Mutating a Helical Minibinder at Its Interface with ElaA

The target is the protein ElaA, and the binder is a helical minibinder of 71 residues.

Target sequence: MTLSWTCKKFNDLSLTELYELLQLRSEVFVVEQACAFQDIDGQDMAAYHLLGHTPDGKLAAYARLFDAGIAYEEVSIGRVIVAPKFRRFGLGQELMRQAIAHCEQYFAPQPIKIGAQQYLERFYSSFGFVQCGDMYLEDGIPHIPMRRS

Starting binder sequence: MKELREFLLSRKFTSDEYLKIIKELIEMYGEEKEKAKKRGIITTEKQKEILKLINELMPRAMKALEEEEKN

The two are predicted to dock like this:
Amino acid sequence: MTLSWTCKKFNDLSLTELYELLQLRSEVFVVEQACAFQDIDGQDMAAYHLLGHTPDGKLAAYARLFDAGIAYEEVSIGRVIVAPKFRRFGLGQELMRQAIAHCEQYFAPQPIKIGAQQYLERFYSSFGFVQCGDMYLEDGIPHIPMRRS
Amino acid sequence: MKELREFLLSRKFTSDEYLKIIKELIEMYGEEKEKAKKRGIITTEKQKEILKLINELMPRAMKALEEEEKN
């Protein structure tokens, strides 16, 4: 399955794009993971929003990209999601390749830092991320800081 | 927030106007969160009201867009 990729600053999102990404984030983080509905965290206006659509126009993959100094001193990637209906197609790897490529396109060369859920350590390691600090809890979920140079 | 909410919910806007309003509310949420964090407060009543308003406006925005696309 081949996705069409677009990446836009917050203010360039259309209504349909904003609705779709918020719906997907709510479906995954609030409903599926049973987390509190606080997915809107006030950082969306400072981000690039990376959207992956199927050929028939469904939002299948999403990530938020931050320039250095916004979420971390480094460039960062967050809210990494493959829609539940599309997880069988290896799209997580393609999403991360696209997210890294767009960071390199938009931002000056420098490390990328993520706050990864601990159980995904091997997945992120396959893209060159290395744990760079001790495990911490965020909303009761184990996380590790990881950096890609 | 009550007066802003009453104004916004009592009127019909174009899809483009709704989009601008919703983006501004998301920005307001972020500003309120930063103020609350400096005071050691996790969630204020204003934050809750802003989120509720975004959720109330989003279906109206989508309906406006749908109607405009028919015409």

The site on ElaA has two parts. A largely helical region includes the hydrophobic side chains of Phe10, Leu15, Leu18 and Tyr19. A loop from Phe37 to Gln43, followed by Asp44 and Met45, mixes hydrophobic, polar and acidic groups. The binder faces this surface with its second and third helices.

Every structure and every verdict on binding here comes from computation, not measurement. Each design is built from, and compared with, the best one so far, called the parent. Mutations are always in the binder.

1. If tyrosine is introduced in place of Asn55 and glutamine in place of Ala61, binding is predicted to weaken greatly. In the parent, these helix 3 residues sit at different parts of the site: Asn55 grazes target Phe37, and Ala61 rests against target Leu15. The variant cannot be placed reliably on ElaA, so its contacts are unknown. Both side chains grow, and crowding at either position is plausible. The starting design remains the parent.

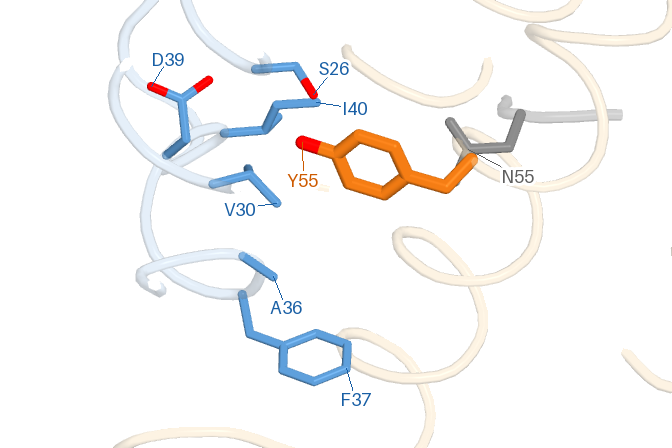
Tyrosine in place of Asn55 near target Phe37 and Ile40, with the old side chain gray, the new one orange and target residues blue, as in all the close-ups. In every panel, a dashed line is a polar contact in that particular model; the discussion ignores those that don't recur across predictions.

2. With isoleucine in place of Tyr29 and valine in place of Thr43, predicted binding surpasses that of the parent. Tyr29, on helix 2, lies against target Ile40 and Asp41; isoleucine keeps only the Ile40 contact, a natural pairing of aliphatic groups. In the binder's loop, valine brushes target Gln38 just as threonine does. Both mutations remove a hydroxyl group, but their contributions cannot be separated. Both are carried forward.

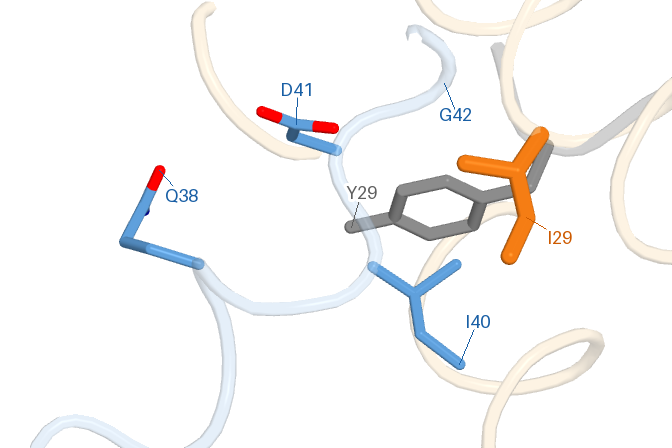
Isoleucine in place of Tyr29, shown with target Ile40, Asp41 and Gly42.

3. The variant with tyrosine in place of Met58 and valine in place of Ala61 seems, in the model, to bind far less strongly than the parent. On helix 3 of the parent, Met58 meets target Tyr19 and Ala61 meets target Leu15. No dependable arrangement emerges for the variant. A rigid ring may fit less easily than flexible methionine, or position 61 may lack room for anything beyond alanine, which would also fit design 1. Neither mutation is kept.

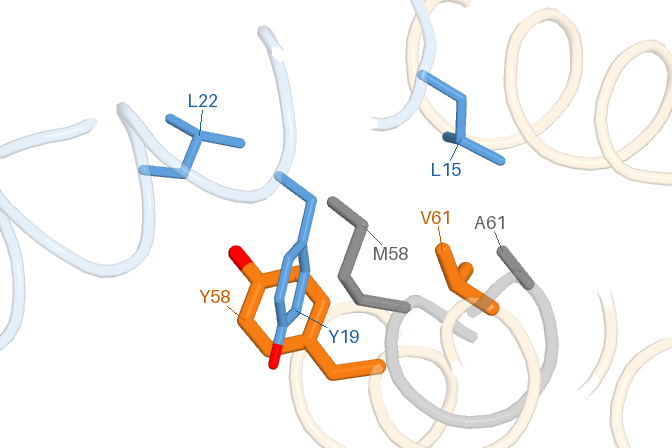
Tyrosine in place of Met58 and valine in place of Ala61, with target Leu15, Tyr19 and Leu22.

4. The likely effect of tyrosine in place of Ile26 and isoleucine in place of Leu51 is weaker predicted binding. Ile26, on helix 2, nestles against target Phe10 and Leu18. Tyrosine keeps Phe10 but exchanges Leu18 for Ile40, Asp44 and Met45, while position 51 retains target Phe37 and Ile40. Binder Lys23 gains contact with target Asn11, but binder Leu19 loses target Ser14 and binder Ile29 loses target Ile40. The ring may be displacing its neighbors, and the parent stands.

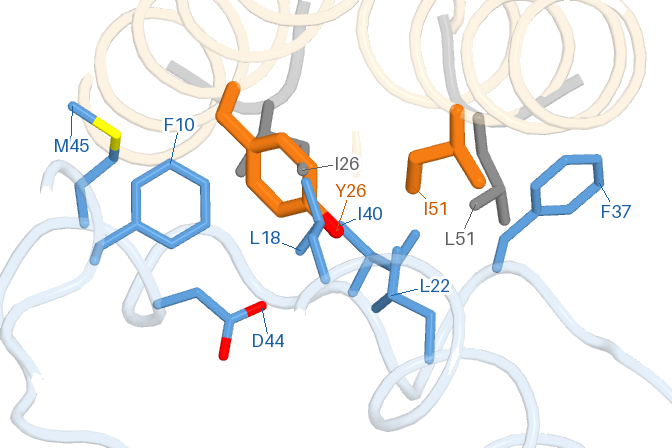
Tyrosine in place of Ile26 and isoleucine in place of Leu51, among target Phe10, Leu18, Phe37, Ile40 and Met45.

5. Of the two, the parent and a variant with tyrosine in place of Leu51, the better predicted binder is the variant. This helix 3 position touches target Phe37 and Ile40 both before and after, so a change of partners does not explain the gain. The broad aromatic ring may cover these hydrophobic side chains more fully. The mutation is made alone, so the credit belongs to Tyr51, which joins the parent.

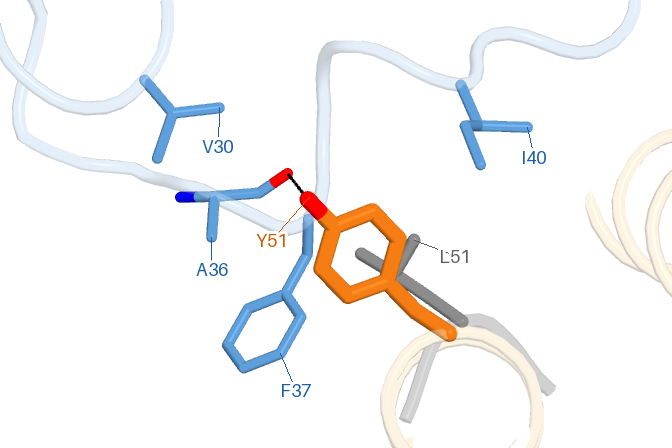
Tyrosine in place of Leu51, beside target Phe37 and Ile40.

6. Methionine in place of Leu19 gives a design that is expected to bind more loosely than the parent. Leucine, on helix 2, lies against target Ser14 and Leu15, whereas methionine reaches Phe10, Leu15 and Leu18. Binder Lys23 gives up its hydrogen bonds to the backbone of target Asn11 and Leu13, instead bonding to the Asn11 side chain and touching Met45. Binder Ile26 loses target Leu18, although binder Met62 gains target Thr16. The longer side chain apparently disturbs more than it adds, and Leu19 stays.

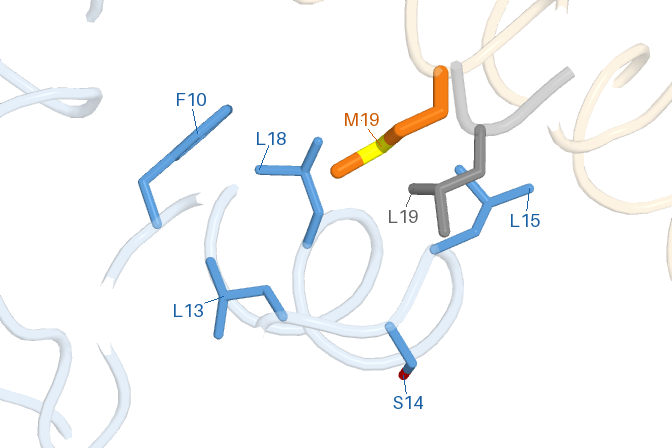
Methionine in place of Leu19, with target Phe10, Ser14, Leu15 and Leu18.

7. If asparagine is put in place of Ser15 and lysine in place of Leu65, predicted binding falls sharply. Position 15, on helix 2, only skims target Leu15 with either side chain. Leu65, on helix 3, makes a hydrophobic contact with that same leucine, but lysine leaves it and merely grazes target Thr16. Binder Ile42 moves against target Gln38. Uncovering the target's leucine is a plausible cost, though asparagine may contribute too. Both mutations are discarded.

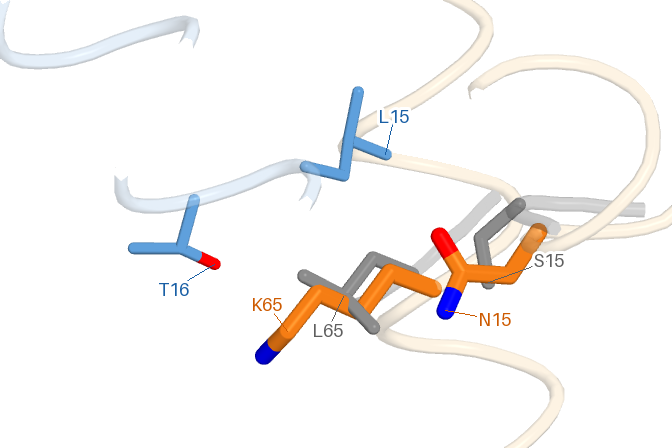
Lysine in place of Leu65 and asparagine in place of Ser15, near target Leu15 and Thr16.

8. With glutamate in place of Ile29, computed binding trails that of the parent by a wide margin. Isoleucine sits against target Ile40, and the variant has no trustworthy bound structure. Tyrosine and isoleucine both offer nonpolar surface here. Glutamate would put a negative charge beside a hydrophobic residue and near target Asp41, which probably accounts for the loss. Ile29 is retained.

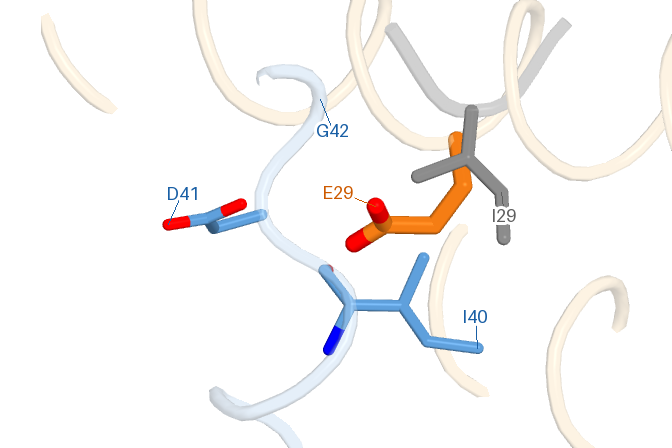
Glutamate in place of Ile29, with target Ile40, Asp41 and Gly42.

9. With valine in place of Glu27 and tyrosine in place of Gly30, the modelled binder appears to hold ElaA much less strongly than the parent does. Both positions are on helix 2. Valine preserves the contact of Glu27 with target Met45. Gly30 hardly reaches target Gly42, whereas tyrosine presses against Gly42 and Met45. The added contact does not explain the loss, though the ring may obstruct a close approach, and valine favors helices less than glutamate does. The parent is unchanged.

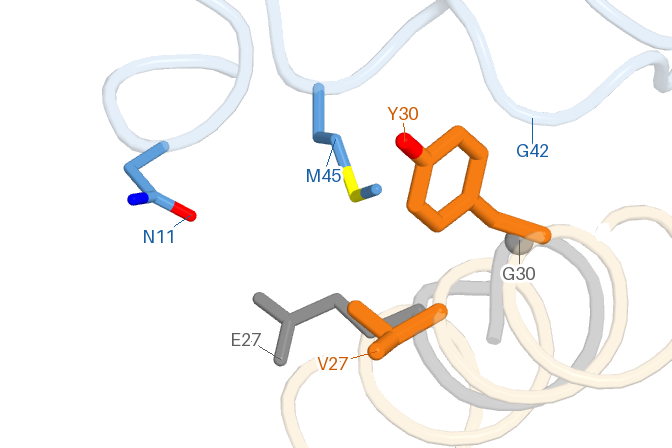
Tyrosine in place of Gly30 and valine in place of Glu27, with target Asn11, Gly42 and Met45.

10. The expected effect of leucine in place of both Ile22 and Lys23 is much weaker binding. Position 22, on helix 2, remains marginal, brushing target Leu18 and now Leu15 as well. Lys23 does two jobs: its hydrocarbon stem lies against target Phe10, and its amino group donates hydrogen bonds to the backbone of target Asn11 and Leu13. Leucine can do only the first, which is the likeliest source of the loss. Neither mutation is adopted.

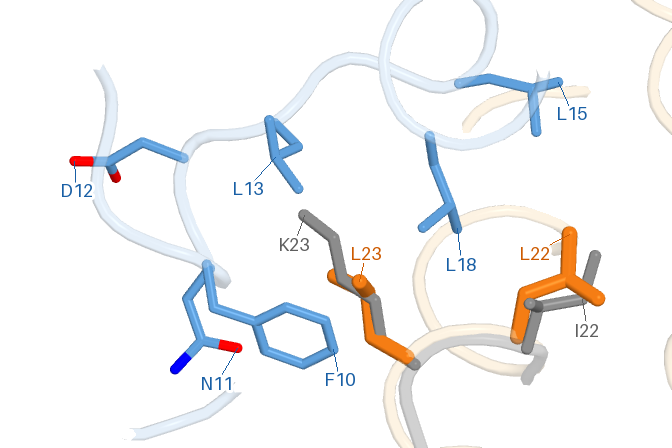
Leucine in place of Lys23 and Ile22, with target Phe10, Asn11, Leu13 and Leu18.

11. Between the parent and a variant with valine in place of Ile22 and methionine in place of Ile54, the prediction favors the parent. Valine, like isoleucine, only skims target Leu18. On helix 3, methionine turns a glancing contact with target Ile40 into a full one, and binder Lys33 gains a hydrogen bond to the backbone of target Gln38. These apparent gains leave the result unexplained. Both isoleucines stay.

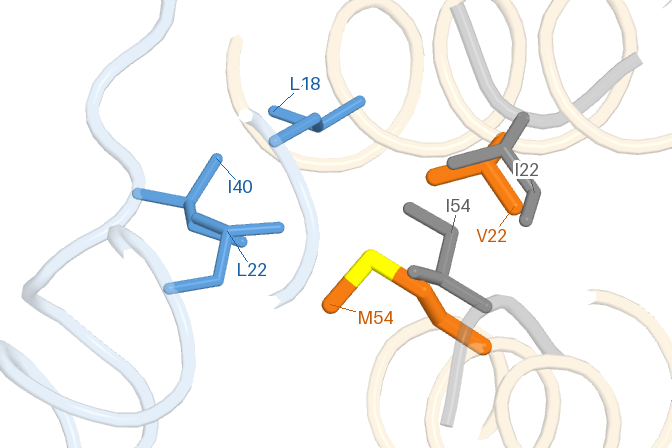
Methionine in place of Ile54 and valine in place of Ile22, near target Leu18, Leu22 and Ile40.

12. Histidine in place of Ser15 yields a design predicted to bind far more loosely than the parent. Serine is at the edge of contact with target Leu15, and histidine lies directly against it. More contact need not be favorable: a bulky polar ring may crowd the leucine or be poorly solvated beside it. A preference for a small residue would also fit the asparagine of design 7. Ser15 is kept.

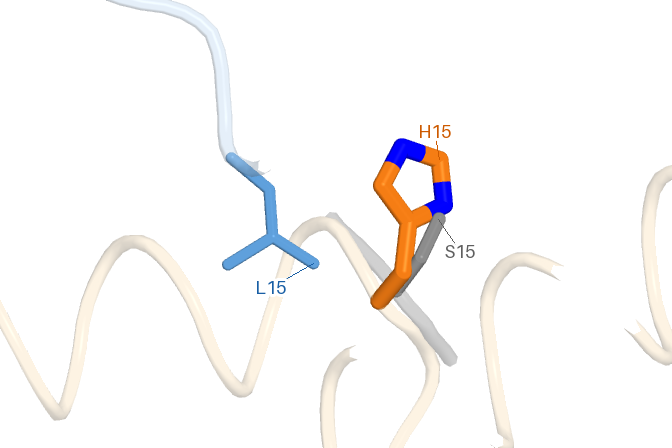
Histidine in place of Ser15, beside target Leu15.

13. If leucine is introduced in place of Gly30 and histidine in place of Ile54, binding is expected to weaken severely. In the parent, Gly30 lightly touches target Gly42 and Ile54 lightly touches target Ile40. The variant's position on ElaA is too uncertain to read contacts from. As in design 9, position 30 may have no room for a large side chain, but a polar ring near the target's isoleucine could also be responsible. The design is set aside.

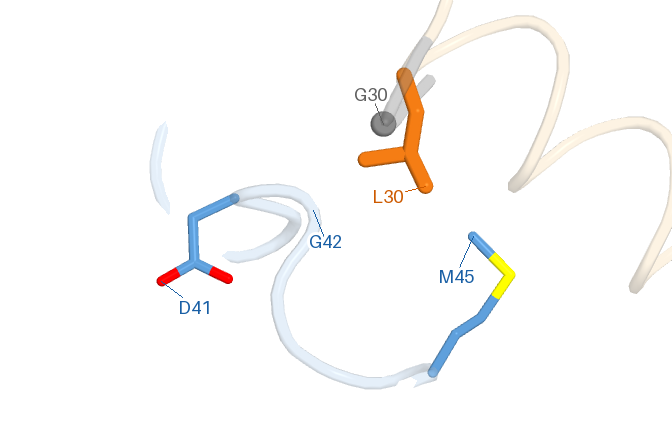
Leucine in place of Gly30, with target Asp41, Gly42 and Met45.

14. With isoleucine in place of Leu19 and phenylalanine in place of Lys23, predicted binding falls far short of the parent's. Isoleucine keeps the contacts with target Ser14 and Leu15. Phenylalanine rests against target Phe10, Asn11 and Leu18, but cannot reproduce the lysine's hydrogen bonds to the target backbone. Those bonds also disappear in designs 6 and 10, suggesting that hydrophobic contact is a poor substitute for them. Neither mutation is carried forward.

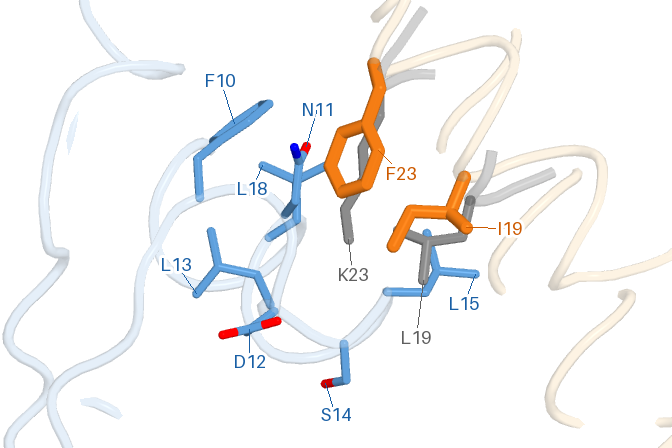
Phenylalanine in place of Lys23 and isoleucine in place of Leu19, along target Phe10 to Leu15 and Leu18.

15. The variant with phenylalanine in place of Lys48 and valine in place of Ile54 seems, by computation, to bind much less strongly than the parent. On helix 3, phenylalanine touches target Phe37 as the lysine does, while the shorter valine loses the slight contact with target Ile40. Binder Val43 also comes against target Phe37. These modest changes do not explain so large a drop. The parent stands.

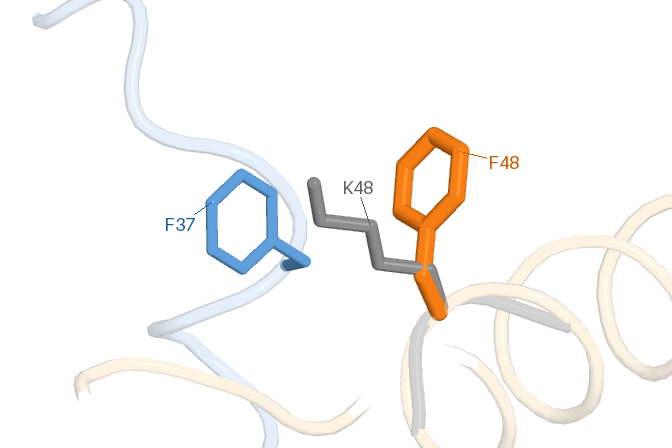
Phenylalanine in place of Lys48, beside target Phe37.

16. The predicted effect of glutamate in place of Ile42 and serine in place of Gln47 is stronger binding. Gln47, on helix 3, has no consistent partner, whereas serine forms a hydrogen bond to target Gln38. In the loop, Ile42 grazes target Gln38, but glutamate lies near target Asp139, a normally unfavorable meeting of like charges. Binder Lys33 moves from target Asp41 to Gln43. Binder Lys48 and Tyr51 leave target Phe37, Tyr51 gains Gln38, and binder Ile54 settles against target Ile40. The new bond and repacking may outweigh the repulsion, although neither mutation is tested alone. Both enter the parent.

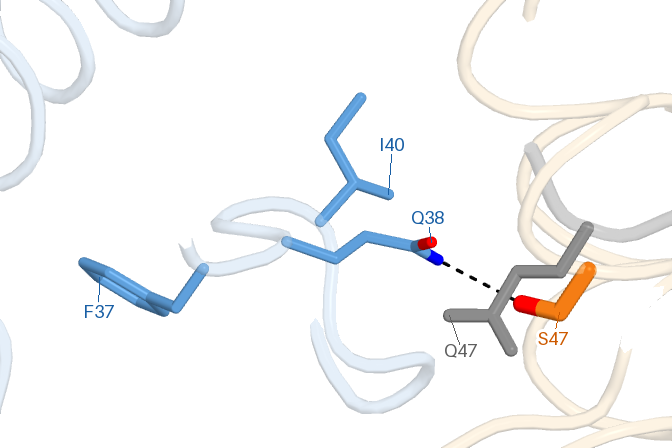
Serine in place of Gln47, with target Phe37, Gln38 and Ile40.

17. Of the parent and a variant with methionine in place of Tyr51 and isoleucine in place of Met58, the parent is by far the better predicted binder. Tyr51 spans target Gln38 and Ile40, while methionine reaches only Ile40. Position 58 still meets target Tyr19, but binder Lys23 no longer rests against target Asn11, and binder Lys33 leaves target Gln43. The result agrees with the value of the ring in design 5, though branched isoleucine may also fit poorly at 58. Both mutations are dropped.

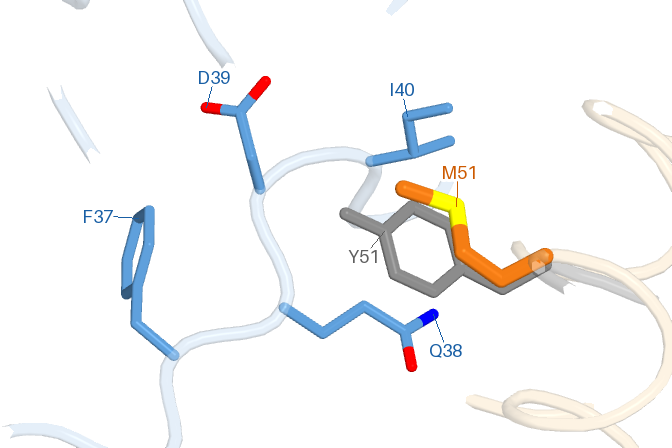
Methionine in place of Tyr51, with target Phe37, Gln38 and Ile40.

18. Lysine in place of Ile26, together with leucine in place of Ile54, is expected to leave binding far looser than in the parent. There, Ile26 sits among target Phe10, Leu18 and Ile40, and Ile54 also lies against Ile40. The variant finds no convincing placement on ElaA. Burying a charge in this hydrophobic cluster would be costly, so lysine is the likelier cause, although the leucine cannot be cleared. The parent is retained.

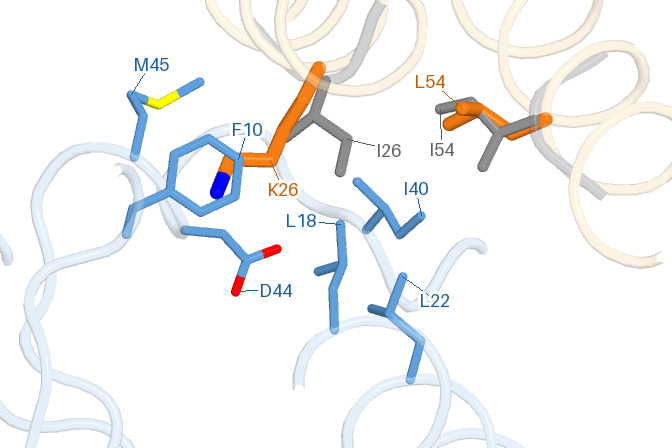
Lysine in place of Ile26 and leucine in place of Ile54, laid onto the parent's pose near target Phe10, Leu18 and Ile40.

The best binder overall is design 16, which carries Ile29, Glu42, Val43, Ser47 and Tyr51. It is predicted to bind far better than the starting design, and its interface is modelled with confidence.

Final binder sequence: MKELREFLLSRKFTSDEYLKIIKELIEMIGEEKEKAKKRGIEVTEKSKEIYKLINELMPRAMKALEEEEKN

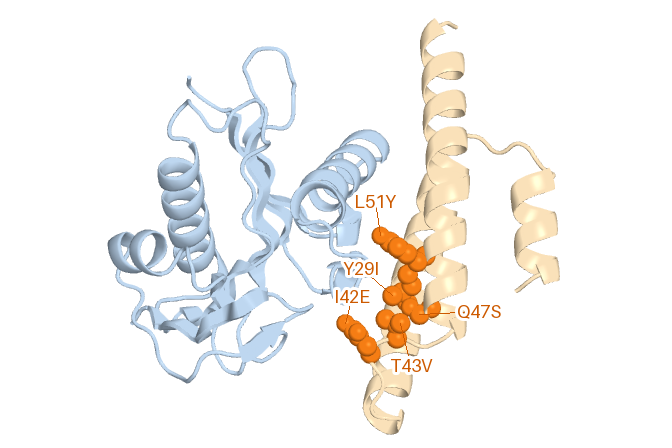
The final complex, with the target pale blue, the binder pale orange and the side chains that differ from the start as orange spheres.

Against ElaA, the predictions favor hydrophobic coverage of both parts of the site. In the helical part, binder Leu19, Ala61, Met62 and Leu65 surround target Leu15, and binder Met58 and Met62 meet target Tyr19. Binder Ile26 links the two parts, touching target Phe10, Leu18 and Ile40. That loop isoleucine also appears to suit an aliphatic residue at binder position 29, isoleucine at 54 and tyrosine at 51, the only gain traced to a single mutation.

The favored polar groups have specific partners: lysine at binder position 23 for the backbone of target Asn11 and Leu13, and serine at 47 for target Gln38. Glu42 accompanies that serine, but its closeness to target Asp139 is no reason to seek like charges.

The predictions disfavor charge at binder positions 26, 29 and 65, purely hydrophobic replacements for Lys23, and larger side chains at 15, 30 and 61. Of these warnings, only those for positions 15 and 29 rest on single mutations; the rest are inferred from pairs. Extra contact alone is a poor guide, especially when it displaces existing packing or hydrogen bonds to the target backbone.